Editing a nanobody against 1-deoxy-D-xylulose 5-phosphate synthase

The target is 1-deoxy-D-xylulose 5-phosphate synthase from Lactobacillales.

Target sequence, possibly a single domain: MTQKGSKVAIFGLGNFYALAEEVAKELADKHGITATIVNPKFITGLDEELLDSLAVEHQLVVTLEDGVLEGGYGQMVASYLGDHDLKVQNYGVEKAFHDRYNAQELLAENGISVENIVNNILKNVD

Starting nanobody, numbered sequentially and not by an antibody scheme: QVQLQESGGGLVQTGGSLRLSCKASGRTFSIYNMAWSRQAPGKQREFVASIRSSDGSTYYSGSVKGRFTVSRDNAKETVYLQMNDLKPEDSAVYYCAAIDETYVGRIRISLSYWGRGTQVTVSS

Folding the sequences together gives this model.
Amino acid sequence: MTQKGSKVAIFGLGNFYALAEEVAKELADKHGITATIVNPKFITGLDEELLDSLAVEHQLVVTLEDGVLEGGYGQMVASYLGDHDLKVQNYGVEKAFHDRYNAQELLAENGISVENIVNNILKNVD
Amino acid sequence: QVQLQESGGGLVQTGGSLRLSCKASGRTFSIYNMAWSRQAPGKQREFVASIRSSDGSTYYSGSVKGRFTVSRDNAKETVYLQMNDLKPEDSAVYYCAAIDETYVGRIRISLSYWGRGTQVTVSS
Repeated sequence: MTQKGSKVAIFGLGNFYALAEEVAKELADKHGITATIVNPKFITGLDEELLDSLAVEHQLVVTLEDGVLEGGYGQMVASYLGDHDLKVQNYGVEKAFHDRYNAQELLAENGISVENIVNNILKNVD
Repeated sequence: QVQLQESGGGLVQTGGSLRLSCKASGRTFSIYNMAWSRQAPGKQREFVASIRSSDGSTYYSGSVKGRFTVSRDNAKETVYLQMNDLKPEDSAVYYCAAIDETYVGRIRISLSYWGRGTQVTVSS
């Protein structure tokens, strides 16, 4: 956990971590929300202590990843948190072949800006 | 918002079969992709199977492919997991999900609801 906040926790996997930081910055600058930011280390799977701790002050978990969502990190987070009082929103990429990518450019090519992600977050928190 | 209740778990011998059910209540069942995951003691949660609402396409983890079958009955608002040729490593709590999915271009955005799980124990 690289930043502790409230209402929403944003997990940025790999190349998507910088995007998680940009989303958190806009939440703080424009909406007065200090989000929790996590750069999960993919060692053995889920950090269950961290995930359990989020229920106290959070309403939403967002995961950002570049893989297909079936069986991915975001779906396992959603499964683990399923009996917690937390919503989980997963962003993934439909399987496609890419020569190279920048996370913001890839999402922007598909119509997803930082502002779009922030708006989706705001719809799911008080 | 949807509430999910799994059932059909229990004790079964190696090589046996069980069918799990997951009943949904709340919003219209037919719009959700449905999925199963599991967690064994001391292990991480893992994806098992899913079935899409749009065309009924199914997906399976490698560890269960060929042995497990996911299906849905929209009229009964229920998703099923038929588990055949069960092995001790299949012992786990099995969780059902309803997944509200949206696409913007090639980006998938989803919000999911999960049940509380049902225990499956496979004895040697």

Nothing here is measured in a lab; every structure and every effect is a computational prediction.

Round 1 tries G105I in the binder's CDR3, where the glycine only grazes target E94 and N110. The variant is predicted to bind far less avidly than the starting design. It has no reliable placement on the target, so its contacts cannot be read. Glycine allows backbone angles that a β-branched isoleucine resists, and the loop may need that freedom. The starting sequence remains the working design.

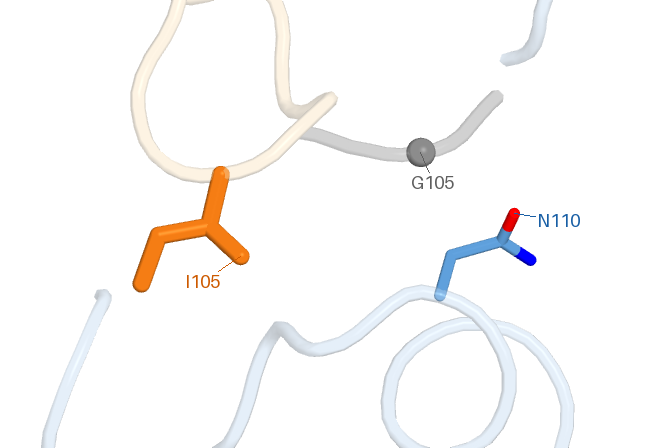
G105I near target N110, with the variant laid onto the earlier design's pose, the old residue in gray, the new one in orange and the target in blue. Dashes in these pictures mark polar contacts in a single prediction; the text follows the consensus of the predictions, so the two can differ.

Round 2 tries R52G+Y59N+G105Y. In CDR2, binder R52 forms a salt bridge with target E70 and binder Y59 brushes the same glutamate, while binder G105 lies beside target E94 and N110. The predicted effect is unfavorable for binding. No dependable complex emerges. Losing the charge pair and restricting the glycine position are both plausible costs, but they cannot be separated, and the edits are dropped.

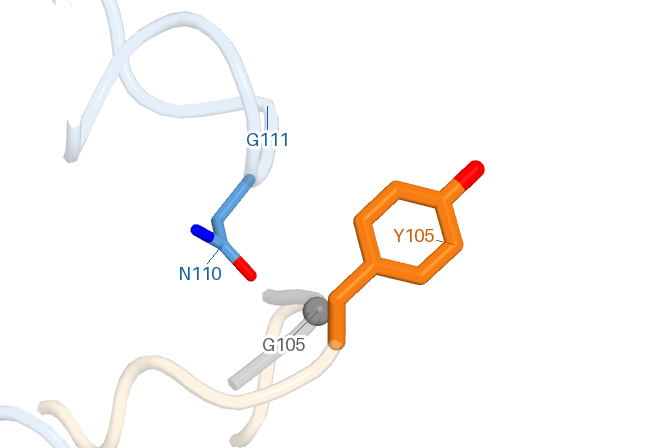
G105Y with target N110 and G111.

Round 3 tries I107L in CDR3, where the isoleucine rests against target L107, N110 and I112. In the prediction, this binder outperforms the working design. The leucine keeps target I112 and reaches target F16. Elsewhere, binder S37 meets target M76, binder Y103 hydrogen-bonds to target E94, and binder E101 comes close to the like-charged target E70. Binder R45 leaves target Y80, and binder V104 leaves target G111 and I112. Moving the branch one carbon outward probably suits this largely hydrophobic patch. I107L enters the working design.

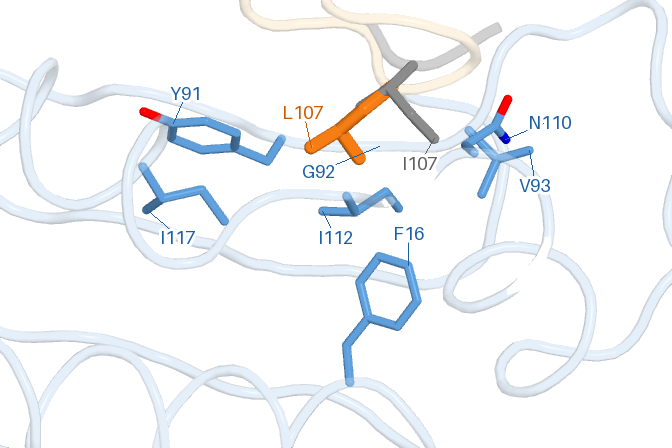
I107L among target F16, Y91, N110, I112 and I117.

Round 4 tries S110I, at a CDR3 serine whose backbone hydrogen-bonds to the backbone of target N90 in a β-strand. S110I is computed to be strongly unfavorable for binding. The binder's position becomes uncertain. Isoleucine could in principle make the same backbone bond, so the likelier trouble is its bulk where the two chains run close together. Serine stays.

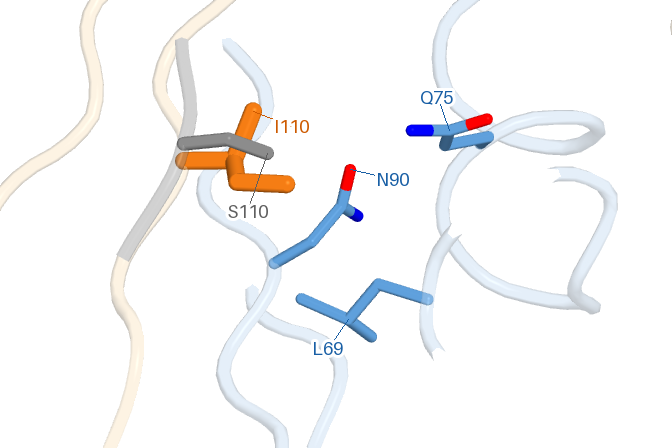
S110I with target L69, Q75 and N90.

Round 5 tries Y59T+I99E+S110M. Binder Y59 now leans on target E70, binder I99 in CDR3 has marginal contact with target Q75, and binder S110 pairs with the backbone of target N90. The change is predicted to hurt binding badly, and it yields no trustworthy pose. A larger residue at binder position 110 again fits the idea of crowding, though the new negative charge or the lost aromatic ring could also be responsible. None of the edits is kept.

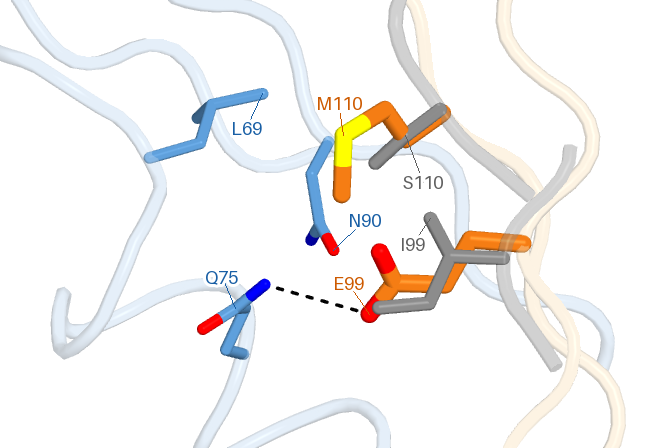
S110M and I99E with target L69, Q75 and N90.

Round 6 tries R108K in CDR3. The arginine lies across target L69, V93 and E94, forms salt bridges with target E70 and E94, and shares a backbone hydrogen bond with target G92. Predicted affinity decreases relative to the working design. Lysine retains most of this but loses the V93 contact and the bridge to E94. Binder R106 also loses its backbone bond to target E94, while binder R45 regains target Y80 and binder S110 adds a hydrogen bond to target N90. Arginine's broad guanidinium group seems better suited to this acidic spot than lysine's compact amine, and it is retained.

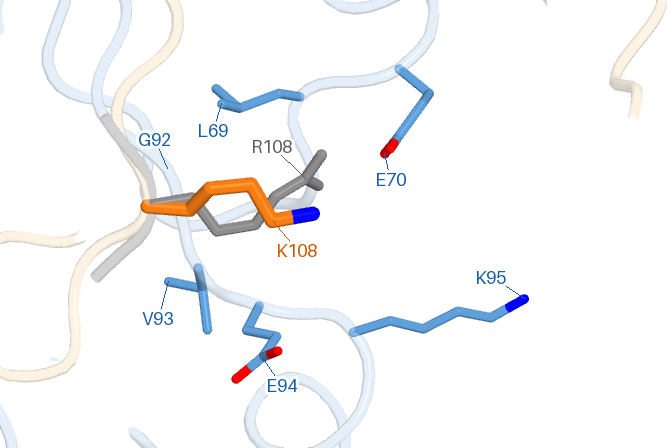
R108K among target L69, E70, G92, V93 and E94.

Round 7 tries Y59S, replacing the CDR2 ring that sits against target E70. The variant is expected to bind more avidly than the working design. The serine makes no lasting contact with the target, and the contacts do not explain the gain. The working design now carries Y59S+I107L.

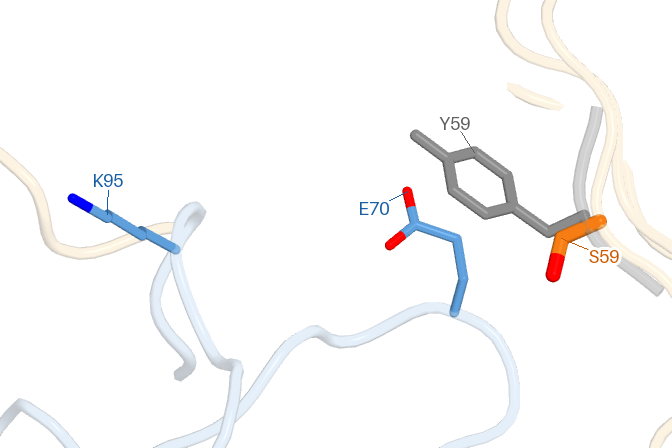
Y59S with target E70 and K95.

Round 8 tries V104W, at a CDR3 valine that just reaches target N110 and N116. The computed effect on binding is strongly unfavorable. Tryptophan spreads over target I112, N116, I117 and N120, but binder R52 loses its salt bridge to target E70, and binder framework residues S37 and Q44 lose their packing against target M76 and L46, respectively. In this sequence, seating the large ring may pull the rest of the binder out of position. The edit is set aside.

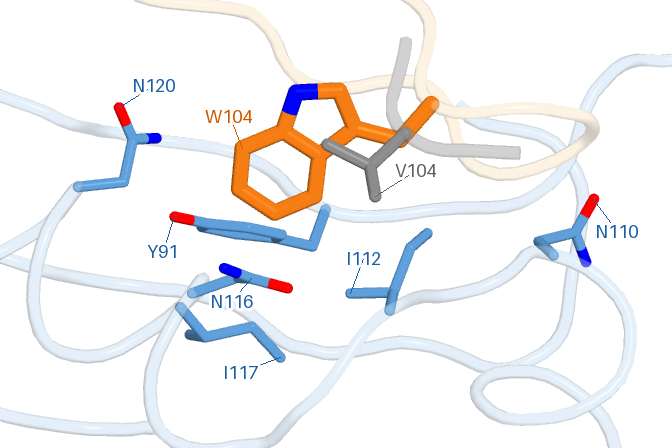
V104W with target Y91, N110, I112, N116, I117 and N120.

Round 9 tries R106I in CDR3, where the arginine currently forms a salt bridge with target E109. As modelled, this binder falls far short of the working design. Isoleucine settles against target L106 and L107 on a helix, and binder V104 picks up target N116. Here the added packing apparently does not repay the lost charge pair. The working design is unchanged.

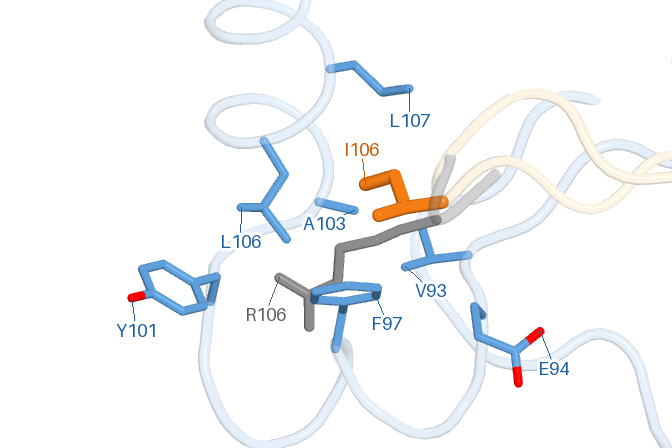
R106I with target E94, F97, L106 and L107.

Round 10 tries L107I+R108Y+I109P along CDR3. Binder L107 touches target F16, and binder I109 rests on target Y91. Between them, binder R108 covers target L69, V93 and E94, bridges to target E70 and bonds to the backbone of target G92. The combination is predicted to be highly unfavorable for binding, with no credible docked arrangement. Proline lacks a backbone NH and fits strands poorly, tyrosine removes a positive charge, and L107I undoes an earlier gain. Any of these could contribute, and all are discarded.

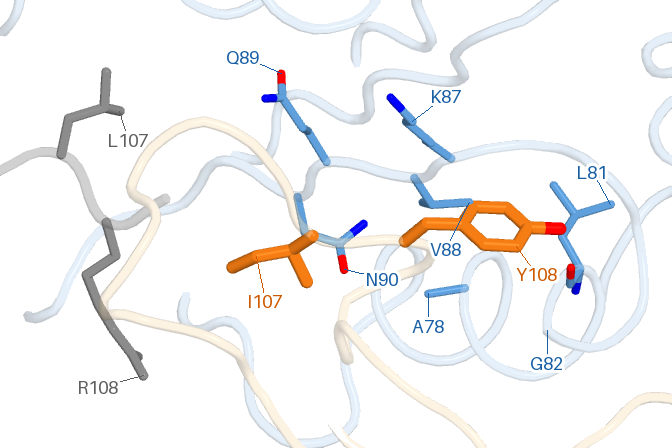
L107I and R108Y, with the variant laid onto the earlier design's pose and target A78, G82, V88, Q89 and N90 drawn.

Round 11 tries L107N, at the binder leucine that contacts target F16. The change is expected to hurt binding severely. The variant cannot be placed with any certainty. Asparagine is close to leucine in shape but polar, which suggests that this position needs a hydrophobic side chain as well as a good fit. Leucine stays.

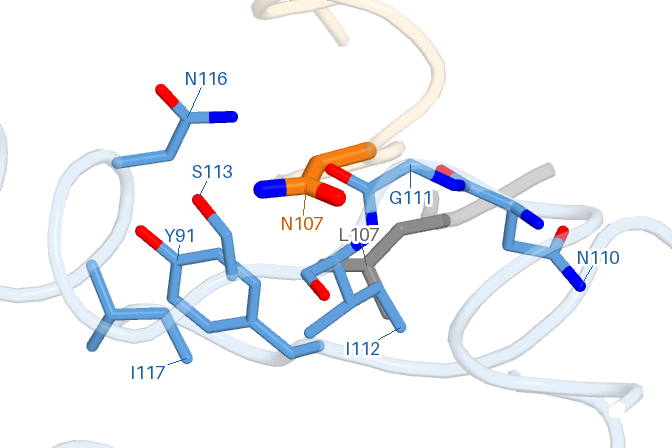
L107N with target Y91, N110, I112, N116 and I117.

Round 12 tries S59Y+V104W+R106I. Binder S59 has no persistent partner, binder V104 skims target N110 and N116, and binder R106 pairs with target E109. Predicted affinity increases relative to the working design. The restored tyrosine lies on target E70, and the tryptophan covers target I112, N116, I117 and N120. The isoleucine fits against target F97, L106 and N110, while its backbone hydrogen-bonds to target N110 and to the backbone of target E94.

Alone, V104W and R106I each fare much worse, and S59Y reverses a favorable edit, so the gain belongs to the combination. The two CDR3 edits may together allow a loop arrangement that neither supports singly, although the tyrosine's part is not isolated. All three are adopted, leaving the working design at V104W+R106I+I107L relative to the start.

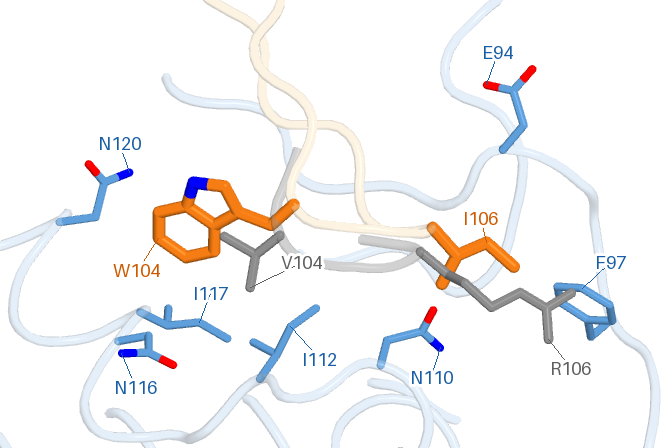
R106I and V104W with target E94, F97, N110, I112, N116, I117 and N120.

Round 13 tries R52I+I109V+S110G. Binder R52 now bridges to both target E70 and E94, binder I109 lies on target Y91, and binder S110 holds the backbone of target N90. The variant is predicted to bind much less avidly than the working design. Valine and glycine preserve their predecessors' contacts, but binder I52 finds no stable partner. Binder R108 loses its bridge to target E94 and binder S37 leaves target M76, though binder W104 gains target Y91 and binder L107 gains target F16. Weaker pairing with the two glutamates is the most visible candidate cause, but the smaller CDR3 residues may share the blame. The set is dropped.

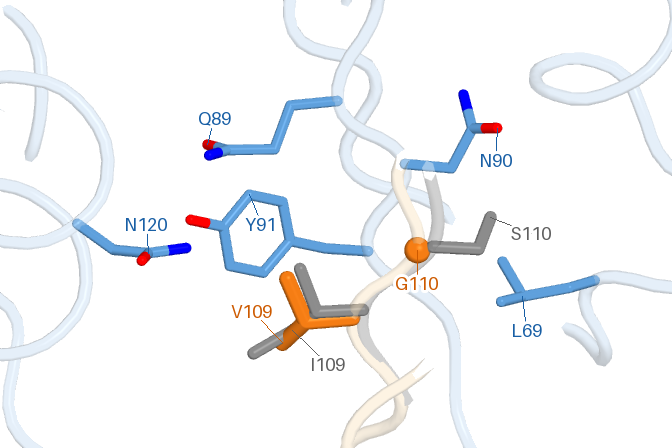
S110G and I109V with target L69, Q89, N90, Y91 and N120.

Round 14 tries S50P+Y59L+I106Y. In CDR2, binder S50 lightly touches target E70 and binder Y59 rests against it. Binder I106 contacts target F97, L106 and N110, with hydrogen bonds from its backbone to target E94 and N110. The modelled effect is strongly unfavorable for binding. Tyrosine reproduces the isoleucine's contacts, but neither new CDR2 residue engages the target steadily, and the binder shifts. In its framework, F47 gains target Q75, while S37 loses target M76, Q39 its hydrogen bond to target E48, and Q44 its packing with target L46. Proline may distort the strand at the base of CDR2, though it is not tested alone. Nothing carries forward from this round.

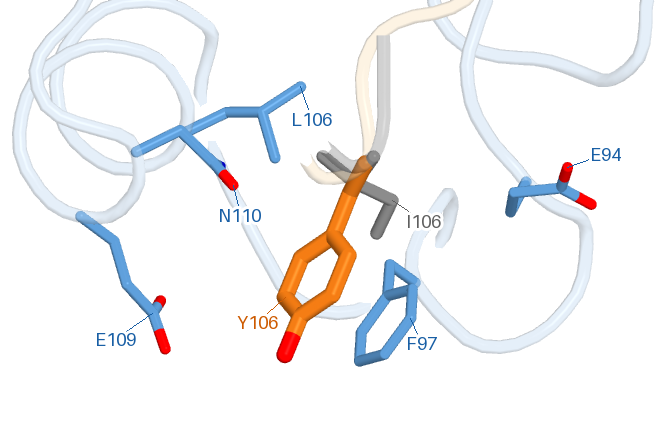
I106Y with target E94, F97, L106, E109 and N110.

Round 15 tries W104I, at the binder tryptophan spanning target I112, N116, I117 and N120. This binder is computed to underperform the working design. Isoleucine no longer reaches target I117, which binder L107 takes up instead, and the links from binder S37 to target M76 and binder Q39 to target E48 disappear. With the present neighbors, the broad indole probably fills this surface better than a small aliphatic group. Tryptophan is kept.

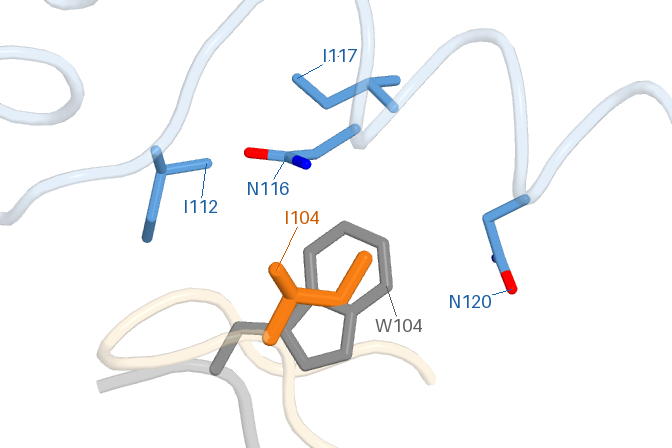
W104I with target I112, N116, I117 and N120.

Round 16 tries I106M, where the binder isoleucine sits among target F97, L106 and N110 and bonds through its backbone to target E94 and N110. I106M is predicted to be neutral for binding. Methionine keeps those hydrogen bonds and most of the packing, trading target L106 for target E94, and binder I109 adds a contact with target Q89. The site seems to accept either hydrophobic shape. The working design keeps isoleucine.

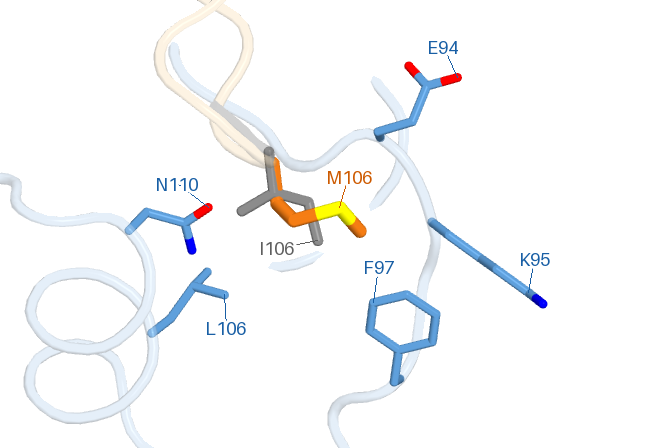
I106M with target E94, K95, F97, L106 and N110.

Round 17 tries I109N, at the CDR3 isoleucine lying on target Y91. Predicted affinity drops sharply relative to the working design. Asparagine still touches that tyrosine, binder W104 now does too, and binder L107 moves from it to target F16. The likely cost is chemical, since a polar amide against the ring gives up contact with water and offers little of isoleucine's hydrophobic burial. The edit is rejected.

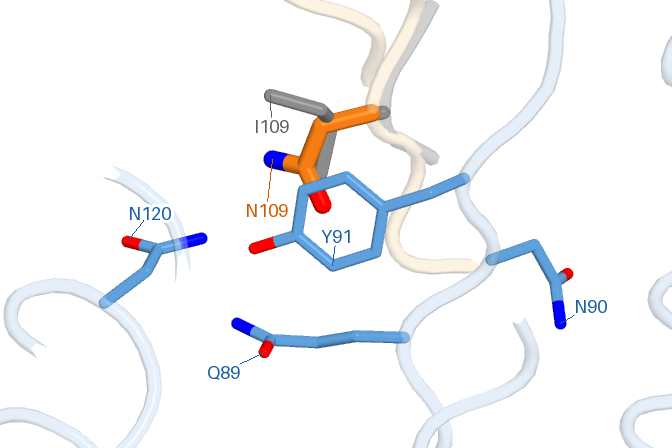
I109N with target Q89, N90, Y91 and N120.

The best design overall is the one from round 12, V104W+R106I+I107L. It is predicted to bind far better than the start, and its interface is modelled with confidence.

Final sequence: QVQLQESGGGLVQTGGSLRLSCKASGRTFSIYNMAWSRQAPGKQREFVASIRSSDGSTYYSGSVKGRFTVSRDNAKETVYLQMNDLKPEDSAVYYCAAIDETYWGILRISLSYWGRGTQVTVSS

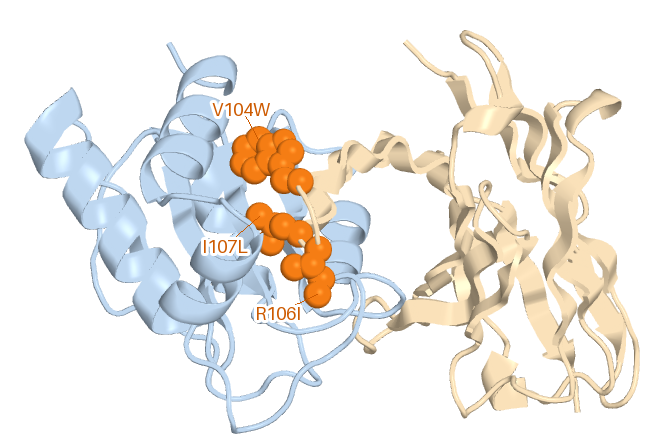
The whole final complex, with the target in pale blue, the binder in pale orange and the side chains that differ from the start as orange spheres.

For this target, the predictions favor a CDR3 that runs along a β-strand, with the backbones of binder positions 106, 108 and 110 bonded to target E94, G92 and N90. Hydrophobic side chains accompany that pairing: leucine at binder 107 against target Y91, L107 and I112, isoleucine at binder 109 on target Y91, and isoleucine or methionine at binder 106 by target F97. Tryptophan at binder 104 covers target I112 and the helix bearing N116, I117 and N120. Binder W104 and I106 are favored when introduced together with Y59, and strongly disfavored singly alongside S59.

The predictions also favor arginines at binder 52 and 108 facing target E70 and E94, with the cleaner evidence at 108, where even lysine falls short. Binder framework residues S37, Q39, Q44, R45, F47 and W114 complete the interface with hydrogen bonds and packing, though none is tested by an edit. The things to avoid are polar amides at binder 107 and 109 and bulky replacements for binder G105 and S110. Prolines at binder 50 and 109 also look risky, although they appear only alongside other edits.